The target was GTP pyrophosphokinase YwaC, from Lachnospiraceae.

Target sequence: MNEQLLKMNGLSVKILDMLSFESHLGMGYEFTTENIQTYLNDVAGVRIVCAFIYDIYMISDLITQQDDIKVIEIKDYIKNPKSNGYRSYHMIVEIPVFFAKGKTPMRVELQIRTNGMDFWATLEHQLRYKKGIEEMPGYDEISEEILHSARAIIEADNEMQRIKDKIGMFHEI

Starting binder: EEFDPDNPVGYLRLQVRYPGADLNSDEGLVATIFYNPDTGEVYVRRDSGDPDAFAKSLLIFEALFLR

Predicted starting complex, target first:
């Protein structure tokens, strides 16, 4: 059951500070300014899943428009898919994180994708995680079938985006 | 309407992982955050027992979306 599912109304820095930075770090480090900065400079990974293709670019725009977020790198694998058909939108950003003593920068890797792209990427990863499949007889055909499935997903995403746009124009009229 | 984490219509789903974890897998999952940008509603699921990583996940979400 979702006993761990919590509704968070009005989440703020003060509430997060009340989660007890010192008592919940639990890492055995001395809590000096230098140790805190080292811990916070690790790259964290965030997968963001949204419904429609244009939502991906809207989320990217919202993030890049924030004055205190620094964009380090963008790789648009939706426009330029990987050779296996992988599509996603990758960003590395540096965000301000507020502790009781002030603002500390933190690097985060974002991967922004649709439900369809996430479905494909997760399944393709599970298939490749099995040992030795790249060396099996017929792998070239399997690899092409995987690539074909990626094209089917993006075609569906594009169609659903077109439908959303049509419905949106109707309500504007 | 009751929020359904298996069908979170209108919500972005953010999955936060430990540093260096493969974002194409479920390995290293720390927290899952559902955010509806139209209503401002947020639901959070703790996916690991690490309280420091969980707190870090909430701070990341706040910096990205609640500013």
């Amino acid at each position: 059951m979702n006993e761990q599912l919590l509704k968070m109304n009005g989440l703020s820095v003060k509430i997060l500070d009340m989660l007890s930075f010192e008592s919940h770090l639990g890492m055995g480090y001395e809590f000096t300014t230098e140790n805190i900065q080292t811990y916070l400079n690790d790259v964290a990974g965030v997968r963001i899943v949204c419904a429609f293709i244009y939502d991906i670019y809207m989320i990217s725009d919202l993030i890049t428009q924030q004055d205190d977020i620094k964009v380090i790198e963008i790789k648009d694998y939706i426009k330029n898919p990987k050779s296996n058909g992988y599509r996603s939108y990758h960003m590395i950003v540096e965000i301000p994180v507020f502790f009781a003593k002030g603002k500390t920068p933190m690097r985060v890797e974002l991967q922004i994708r649709t439900n369809g792209m996430d479905f494909w990427a997760t399944l393709e990863h599970q298939l490749r995680y099995k040992k030795g499949i790249e060396e099996m007889p017929g792998y070239d055909e399997i690899s092409e079938e995987i690539l074909h499935s990626a094209r089917a997903i993006i075609e569906a995403d594009n169609e659903m985006q077109r439908i959303k746009d049509k419905i949106g124009m109707f309500h504007e009229i | 309407e009751e929020f359904d984490p298996d069908n979170p219509v209108g919500y972005l789903r953010l999955q936060v992982r430990y540093p260096g974890a493969d974002l194409n897998s479920d390995e290293g999952l720390v927290a899952t955050i559902f955010y509806n940008p139209d209503t401002g509603e947020v639901y959070v699921r703790r996916d690991s027992g690490d309280p420091d990583a969980f707190a870090k996940s909430l701070l990341i979400f706040e910096a990205l979306f609640l500013r």

Every structure and every effect on binding described here came from a model's assessment of a predicted interface, and none was measured.

## Round 1: A63V

We began in the binder's helix with A63V, where alanine rested against target Ile95. Computed binding was essentially unchanged, so the starting design remained the parent, the best design so far. Valine kept Ile95 and reached target Pro96 and Gln66, but contacts lost elsewhere may have offset those gains.

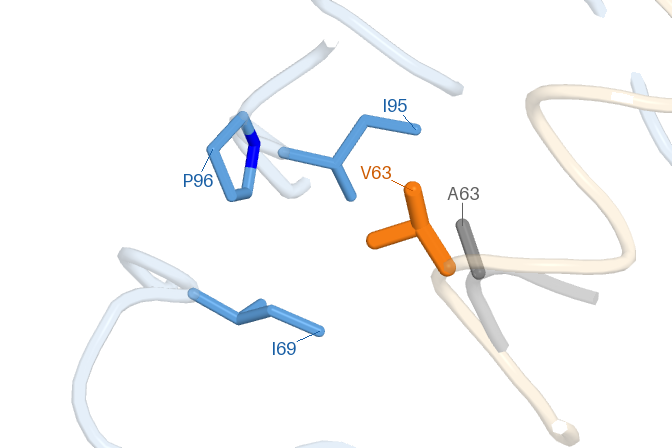
A63V, with the old side chain in gray, the new one in orange, and target Ile69, Ile95 and Pro96 in blue. Each close-up shows one of several predicted models, with close polar atoms joined by dashes; some don't hold up in repeat predictions, and the text doesn't count them.

## Round 2: Y43F

Y43F took the hydroxyl off a tyrosine in the binder's third strand that lay against target Leu5 and Lys7. The variant scored level with the parent and was not kept. Phenylalanine touched the same residues, suggesting that the ring was enough.

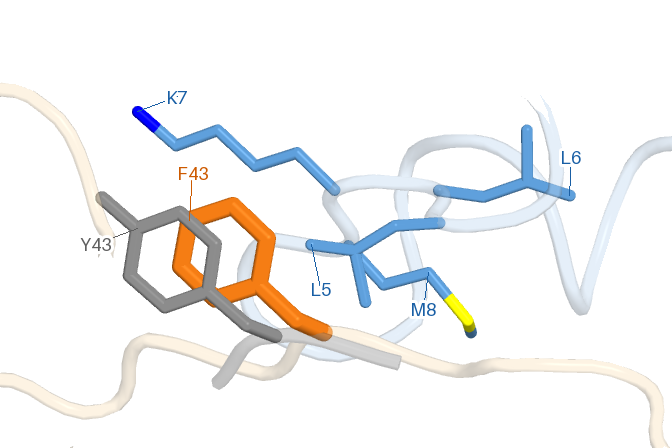
Y43F beside target Leu5, Leu6, Lys7 and Met8.

## Round 3: F34V, V44F and I60Q

F34V and V44F changed strand residues that touched target Leu5 and Met8, respectively, while I60Q changed a helix residue nestled against target Ile95, Met106 and Val108. The modelled interface deteriorated sharply, and the parent stayed. The binder could no longer be placed reliably. Polar glutamine in a greasy patch was a plausible cause, but the replacements could not be separated.

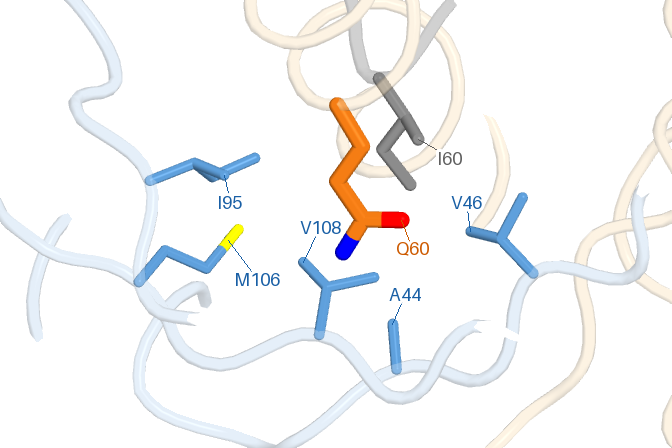
I60Q with target Ala44, Val46, Ile95, Met106 and Val108.

## Round 4: D22A, N24D and L64V

D22A and N24D altered loop residues that hydrogen-bonded to target His125 and Arg113, respectively, and L64V shortened a helix residue touching target Ile63 and Leu110. This set scored far below the parent and was dropped. With no dependable model of the complex, we could not tell whether the loop or the helix was responsible.

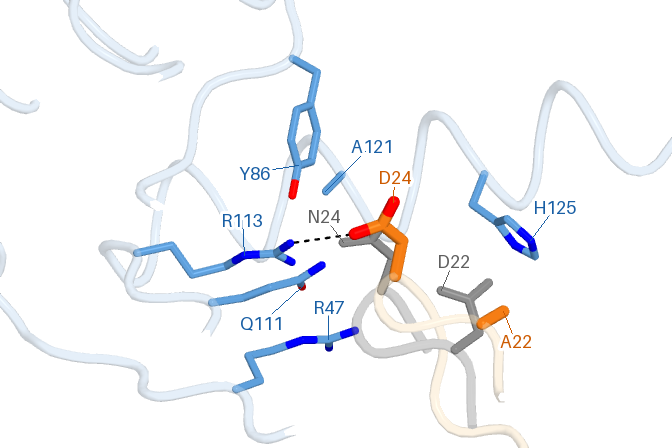
N24D and D22A near target Arg47, Arg113 and His125.

## Round 5: I60K

I60K, on its own, put a charge where isoleucine met target Ile95, Met106 and Val108. It was predicted to impair binding severely and was rejected. Lysine hydrogen-bonded to the backbone of target Val43 and Ala44 but left Ile95. Those bonds probably could not repay the cost of taking a charged group out of water.

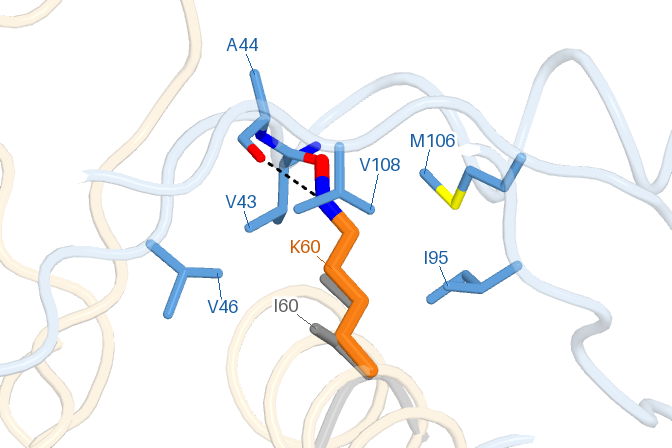
I60K among target Val43, Ala44, Ile95, Met106 and Val108.

## Round 6: R67A

R67A trimmed the binder's terminal residue, which formed a salt bridge with target Asp68 and leaned on target Phe98. Computed binding hardly moved, and the parent stood. The binder shifted, with alanine just grazing target Gln66. A salt bridge at a mobile chain end may have been worth little.

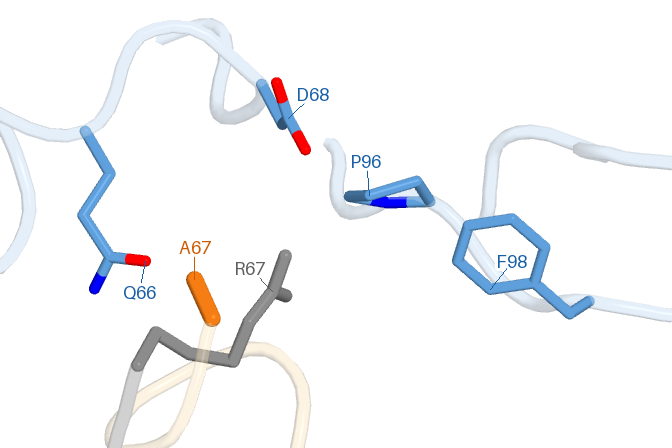
R67A beside target Gln66, Asp68 and Phe98.

## Round 7: N24A, R45Y and L66W

N24A removed the loop amide bonded to target Arg113, R45Y replaced a strand residue skimming target Gln4 and Leu5, and L66W enlarged a helix residue on target Leu11. Together they were expected to hurt binding, and none was kept. The Arg113 bond vanished, and the binder shifted, setting its Tyr45 against target Leu16. No single replacement could be blamed.

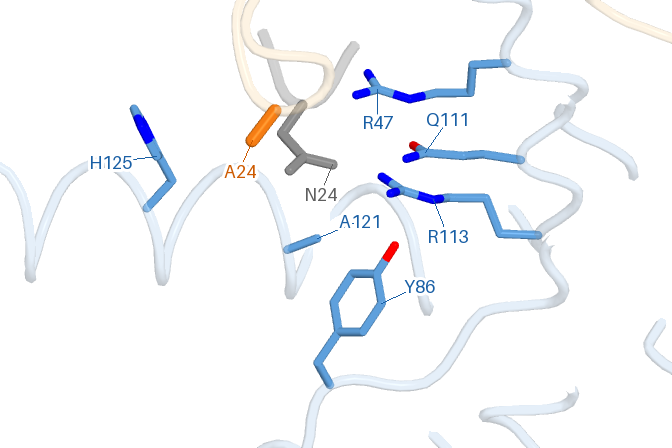
N24A near target Arg113 and His125.

## Round 8: G20R, E41P and P51D

G20R replaced a loop glycine that brushed target Val43, E41P a strand glutamate paired with target Lys7, and P51D a helix proline with no steady partner. Computed binding went down, so the parent remained. In a shifted pose, binder Arg20 paired with target Glu109 and binder Asp51 met target Tyr29, but the Lys7 salt bridge was gone. Proline may also have strained the strand.

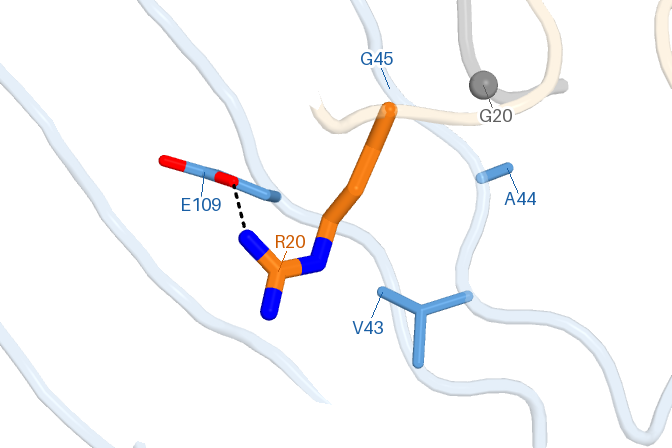
G20R beside target Val43, Ala44, Gly45 and Glu109.

## Round 9: K56L

K56L exchanged a helix lysine lying against target Met106 for leucine. The modelled interface improved, and this variant became the parent. Leucine kept Met106 and added target Ile36, Tyr39 and Val97, while the binder resettled and brought its Tyr18 onto the target. This hydrophobic patch probably suited leucine better than a charged side chain.

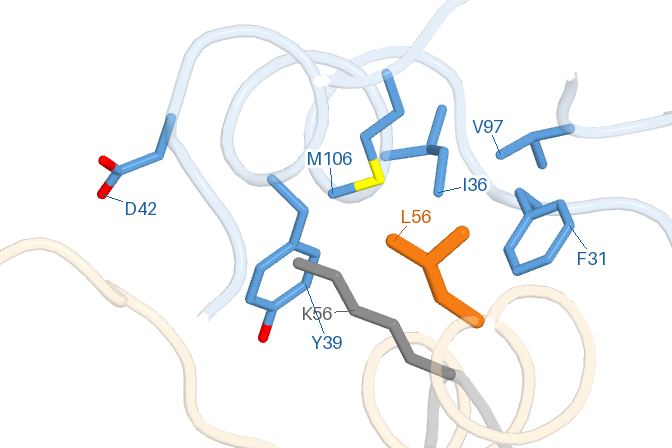
K56L among target Ile36, Tyr39, Val97 and Met106.

## Round 10: D26S

With K56L in place, D26S changed a loop aspartate that only grazed target Arg47. The variant scored about the same as the parent and was set aside. Serine found no steady partner, consistent with a peripheral position in this design.

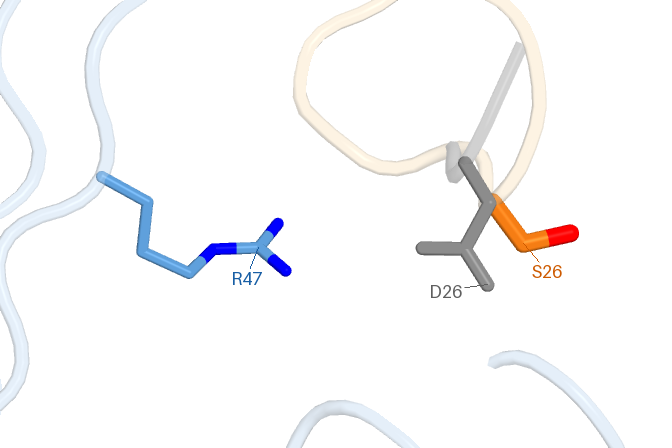
D26S near target Arg47.

## Round 11: V42A

V42A shrank a third-strand valine that touched target Met8 and hydrogen-bonded to its backbone. Predicted binding held steady, and valine stayed. Alanine made similar contacts with target Ile15 instead, hinting that this stretch of the target could pair with the strand in more than one way.

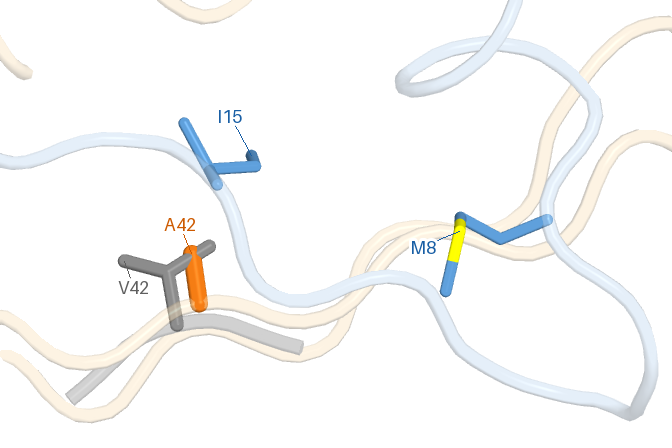
V42A with target Met8 and Ile15.

## Round 12: R13M

In the binder's first strand, R13M replaced an arginine that lay along target Val49, bonded to its backbone and formed a salt bridge with target Asp118. Computed binding changed little, and the parent was retained. Methionine preserved the Val49 contacts without the salt bridge, so the charge appeared dispensable.

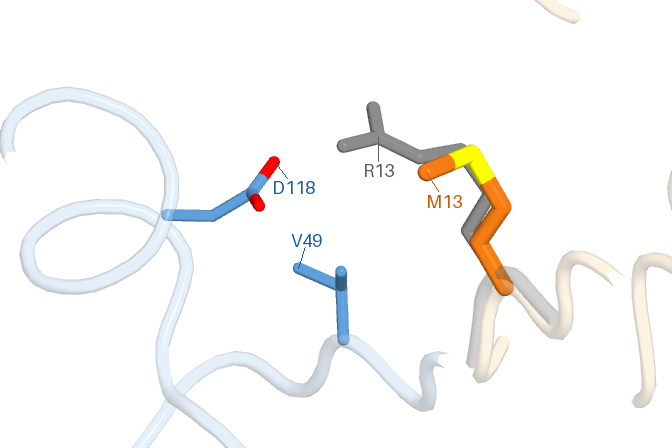
R13M beside target Val49 and Asp118.

## Round 13: D47E

D47E lengthened a binder loop residue that had no lasting contact with the target. It was predicted to be neutral and was not adopted. Glutamate found no partner either, which probably explained the result.

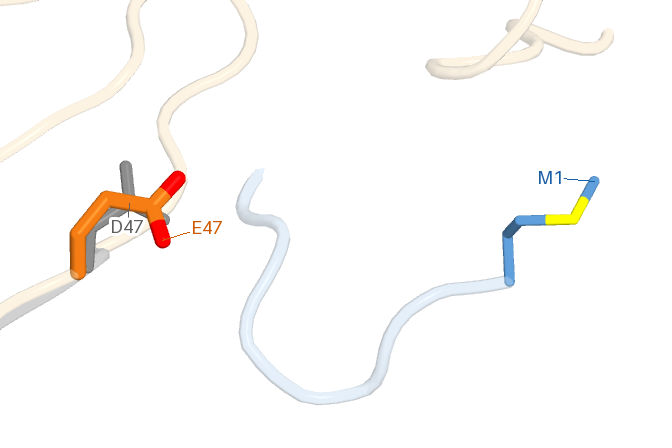
D47E with target Met1.

## Round 14: R13P, Q15N and A55E

R13P and Q15N altered first-strand residues paired with the backbones of target Val49 and Arg47, while A55E changed a helix alanine against target Tyr29 and Phe31. The combination scored below the parent and was discarded. Backbone pairing survived and binder Glu55 bonded to target His24, but the salt bridge to target Asp118 disappeared. Since methionine had tolerated that loss, strand strain or a charge beside aromatic rings seemed likelier causes.

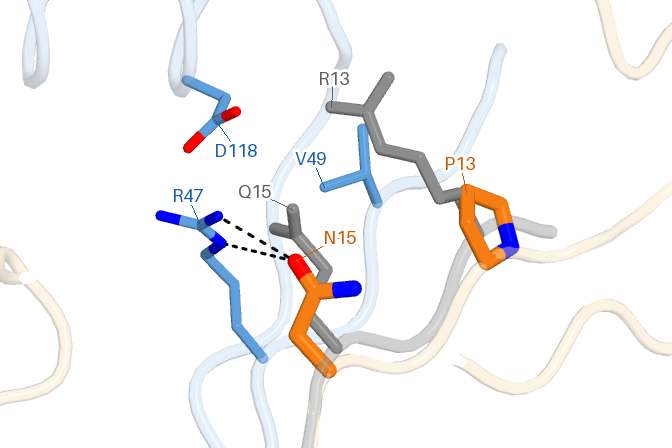
R13P and Q15N opposite target Arg47, Val49 and Asp118.

## Round 15: L14S, Y18N and V44I

L14S changed a first-strand leucine on target Val46 and Ile48, Y18N a loop tyrosine on target Tyr39, Ala44 and Met106, and V44I a third-strand valine paired with target Leu6. Computed binding fell steeply, leaving the parent in place. Binder Ser14 and Asn18 scarcely reached the target, and binder Ile44 paired with target Lys14 and Leu16. Lost hydrophobic contact was a likely cause, though no replacement was tested alone.

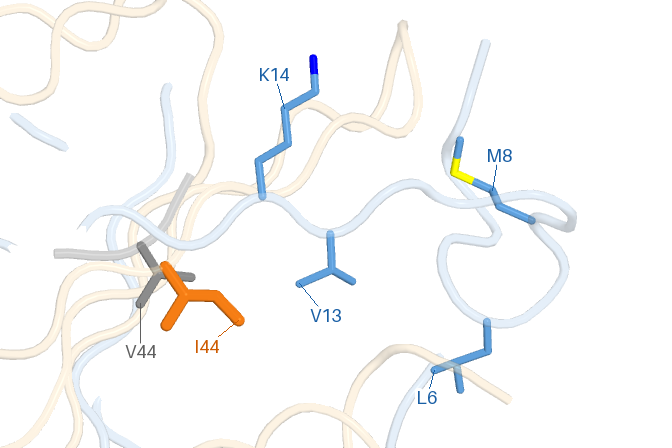
V44I with target Leu6, Met8, Val13 and Lys14.

## Round 16: R45L

R45L replaced a third-strand arginine that touched target Glu3. The modelled interface was about as good as before, and arginine stayed. Leucine met target Leu16 instead, apparently an even trade.

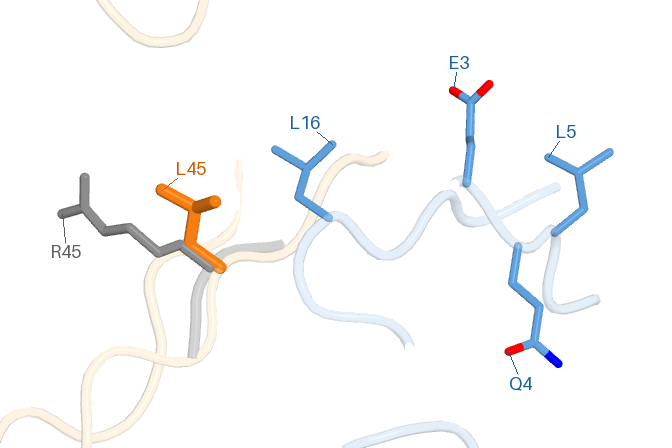
R45L near target Glu3, Gln4, Leu5 and Leu16.

## Round 17: R13W

R13W returned to the arginine that contacted target Val49 and Asp118. It was expected to hurt binding badly and was rejected. Like methionine, tryptophan kept Val49 and lost the salt bridge, so those contacts did not explain the difference. Its rigid bulk may have fitted poorly where a flexible chain was tolerated.

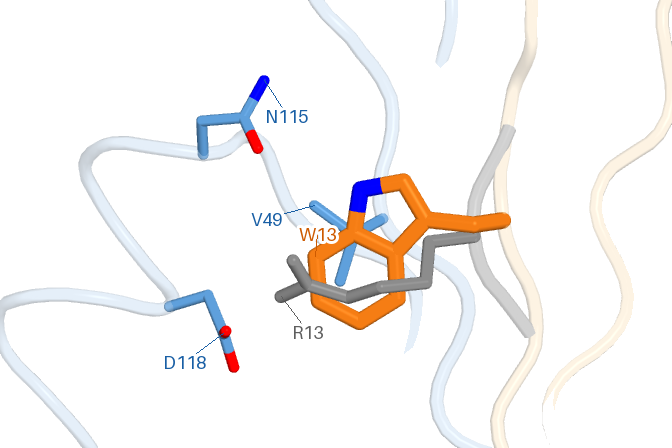
R13W beside target Val49, Asn115 and Asp118.

## Round 18: N24W

N24W put tryptophan in place of the loop asparagine bonded to target Arg113. Computed binding went up, and N24W joined K56L in the parent. The ring gave up that bond and spread across target Gly45, Val46, Arg47, Glu109 and Gln111. Covering more surface probably outweighed the lost polar contact.

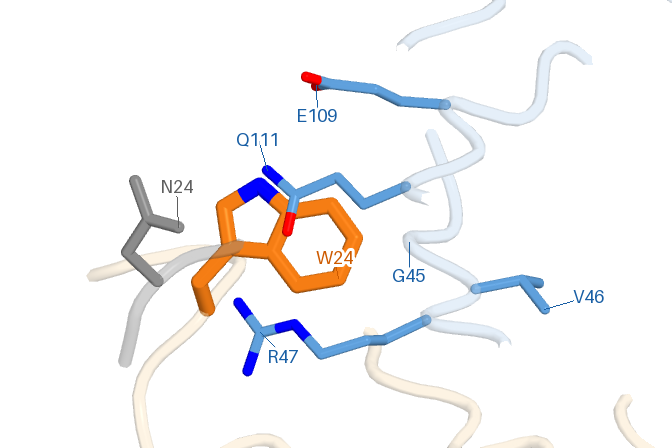
N24W, with the old binder laid onto the new pose, against target Gly45, Val46, Arg47, Glu109 and Gln111.

## Round 19: L14I, R17F and G49D

L14I reshaped the leucine on target Val46 and Ile48, R17F replaced a first-strand arginine close to target Arg47, and G49D changed a loop glycine with no steady partner. The set was predicted to improve binding and was kept. Binder Phe17 retained the backbone bond to target Gly45 and lay against Gly45 and Arg47. Binder Ile14 held target Ile48, binder Asp49 stayed free, and binder Trp24 now rested on target His125. Relief of repulsion between the arginines was a plausible reason, but R17F was never isolated.

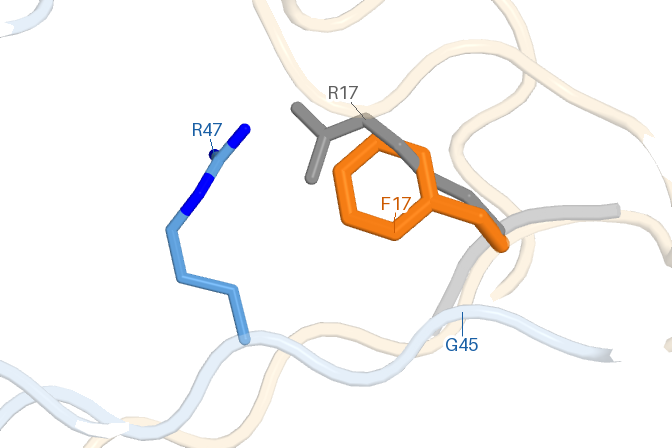
R17F beside target Gly45 and Arg47.

## What this target wanted from a binder

The best design carried L14I, R17F, N24W, G49D and K56L. It scored far above the start, with a confidently predicted interface.

Final binder: EEFDPDNPVGYLRIQVFYPGADLWSDEGLVATIFYNPDTGEVYVRRDSDDPDAFALSLLIFEALFLR

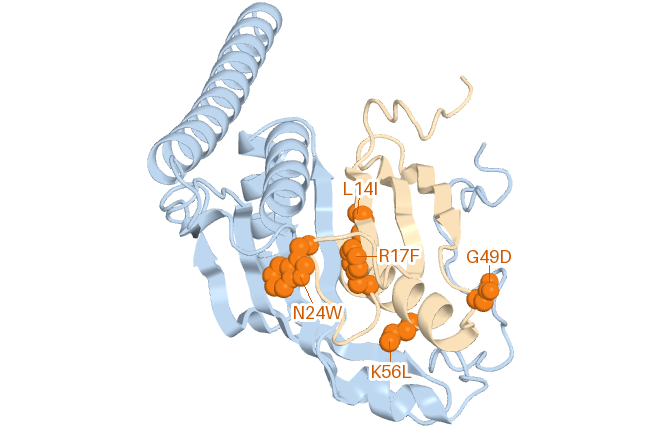
The whole final complex, with the target in pale blue, the binder in pale orange and the side chains that differ from the start as orange spheres.

The predictions favored a binder strand, positions 13 to 17, paired backbone to backbone with target Gly45 to Val49. Aliphatic side chains at binder positions 12, 14 and 16 covered target Cys50, Ile48 and Val46. Binder position 13 accepted flexible arginine or methionine, and the best design had an uncharged ring at 17, beside target Arg47.

They also favored a hydrophobic helix face, with binder Leu56 on target Tyr39, Val97 and Met106, and binder Ile60 on target Ile95 and Met106. Binder Leu64 and Phe65 extended that face. A large aromatic residue at binder position 24 was predicted to help, although its partners varied between models. The third strand added backbone pairing with the target's N-terminal stretch, and single replacements there at 42, 43 and 45 made little difference.

The clearest things to avoid, by these predictions, were lysine at binder position 60 and tryptophan at 13. Strand prolines and small polar residues at binder positions 14 and 18 were also suspect, though they appeared only in combinations. Overall, the models favored well-fitted nonpolar contact and tolerated the loss of individual salt bridges.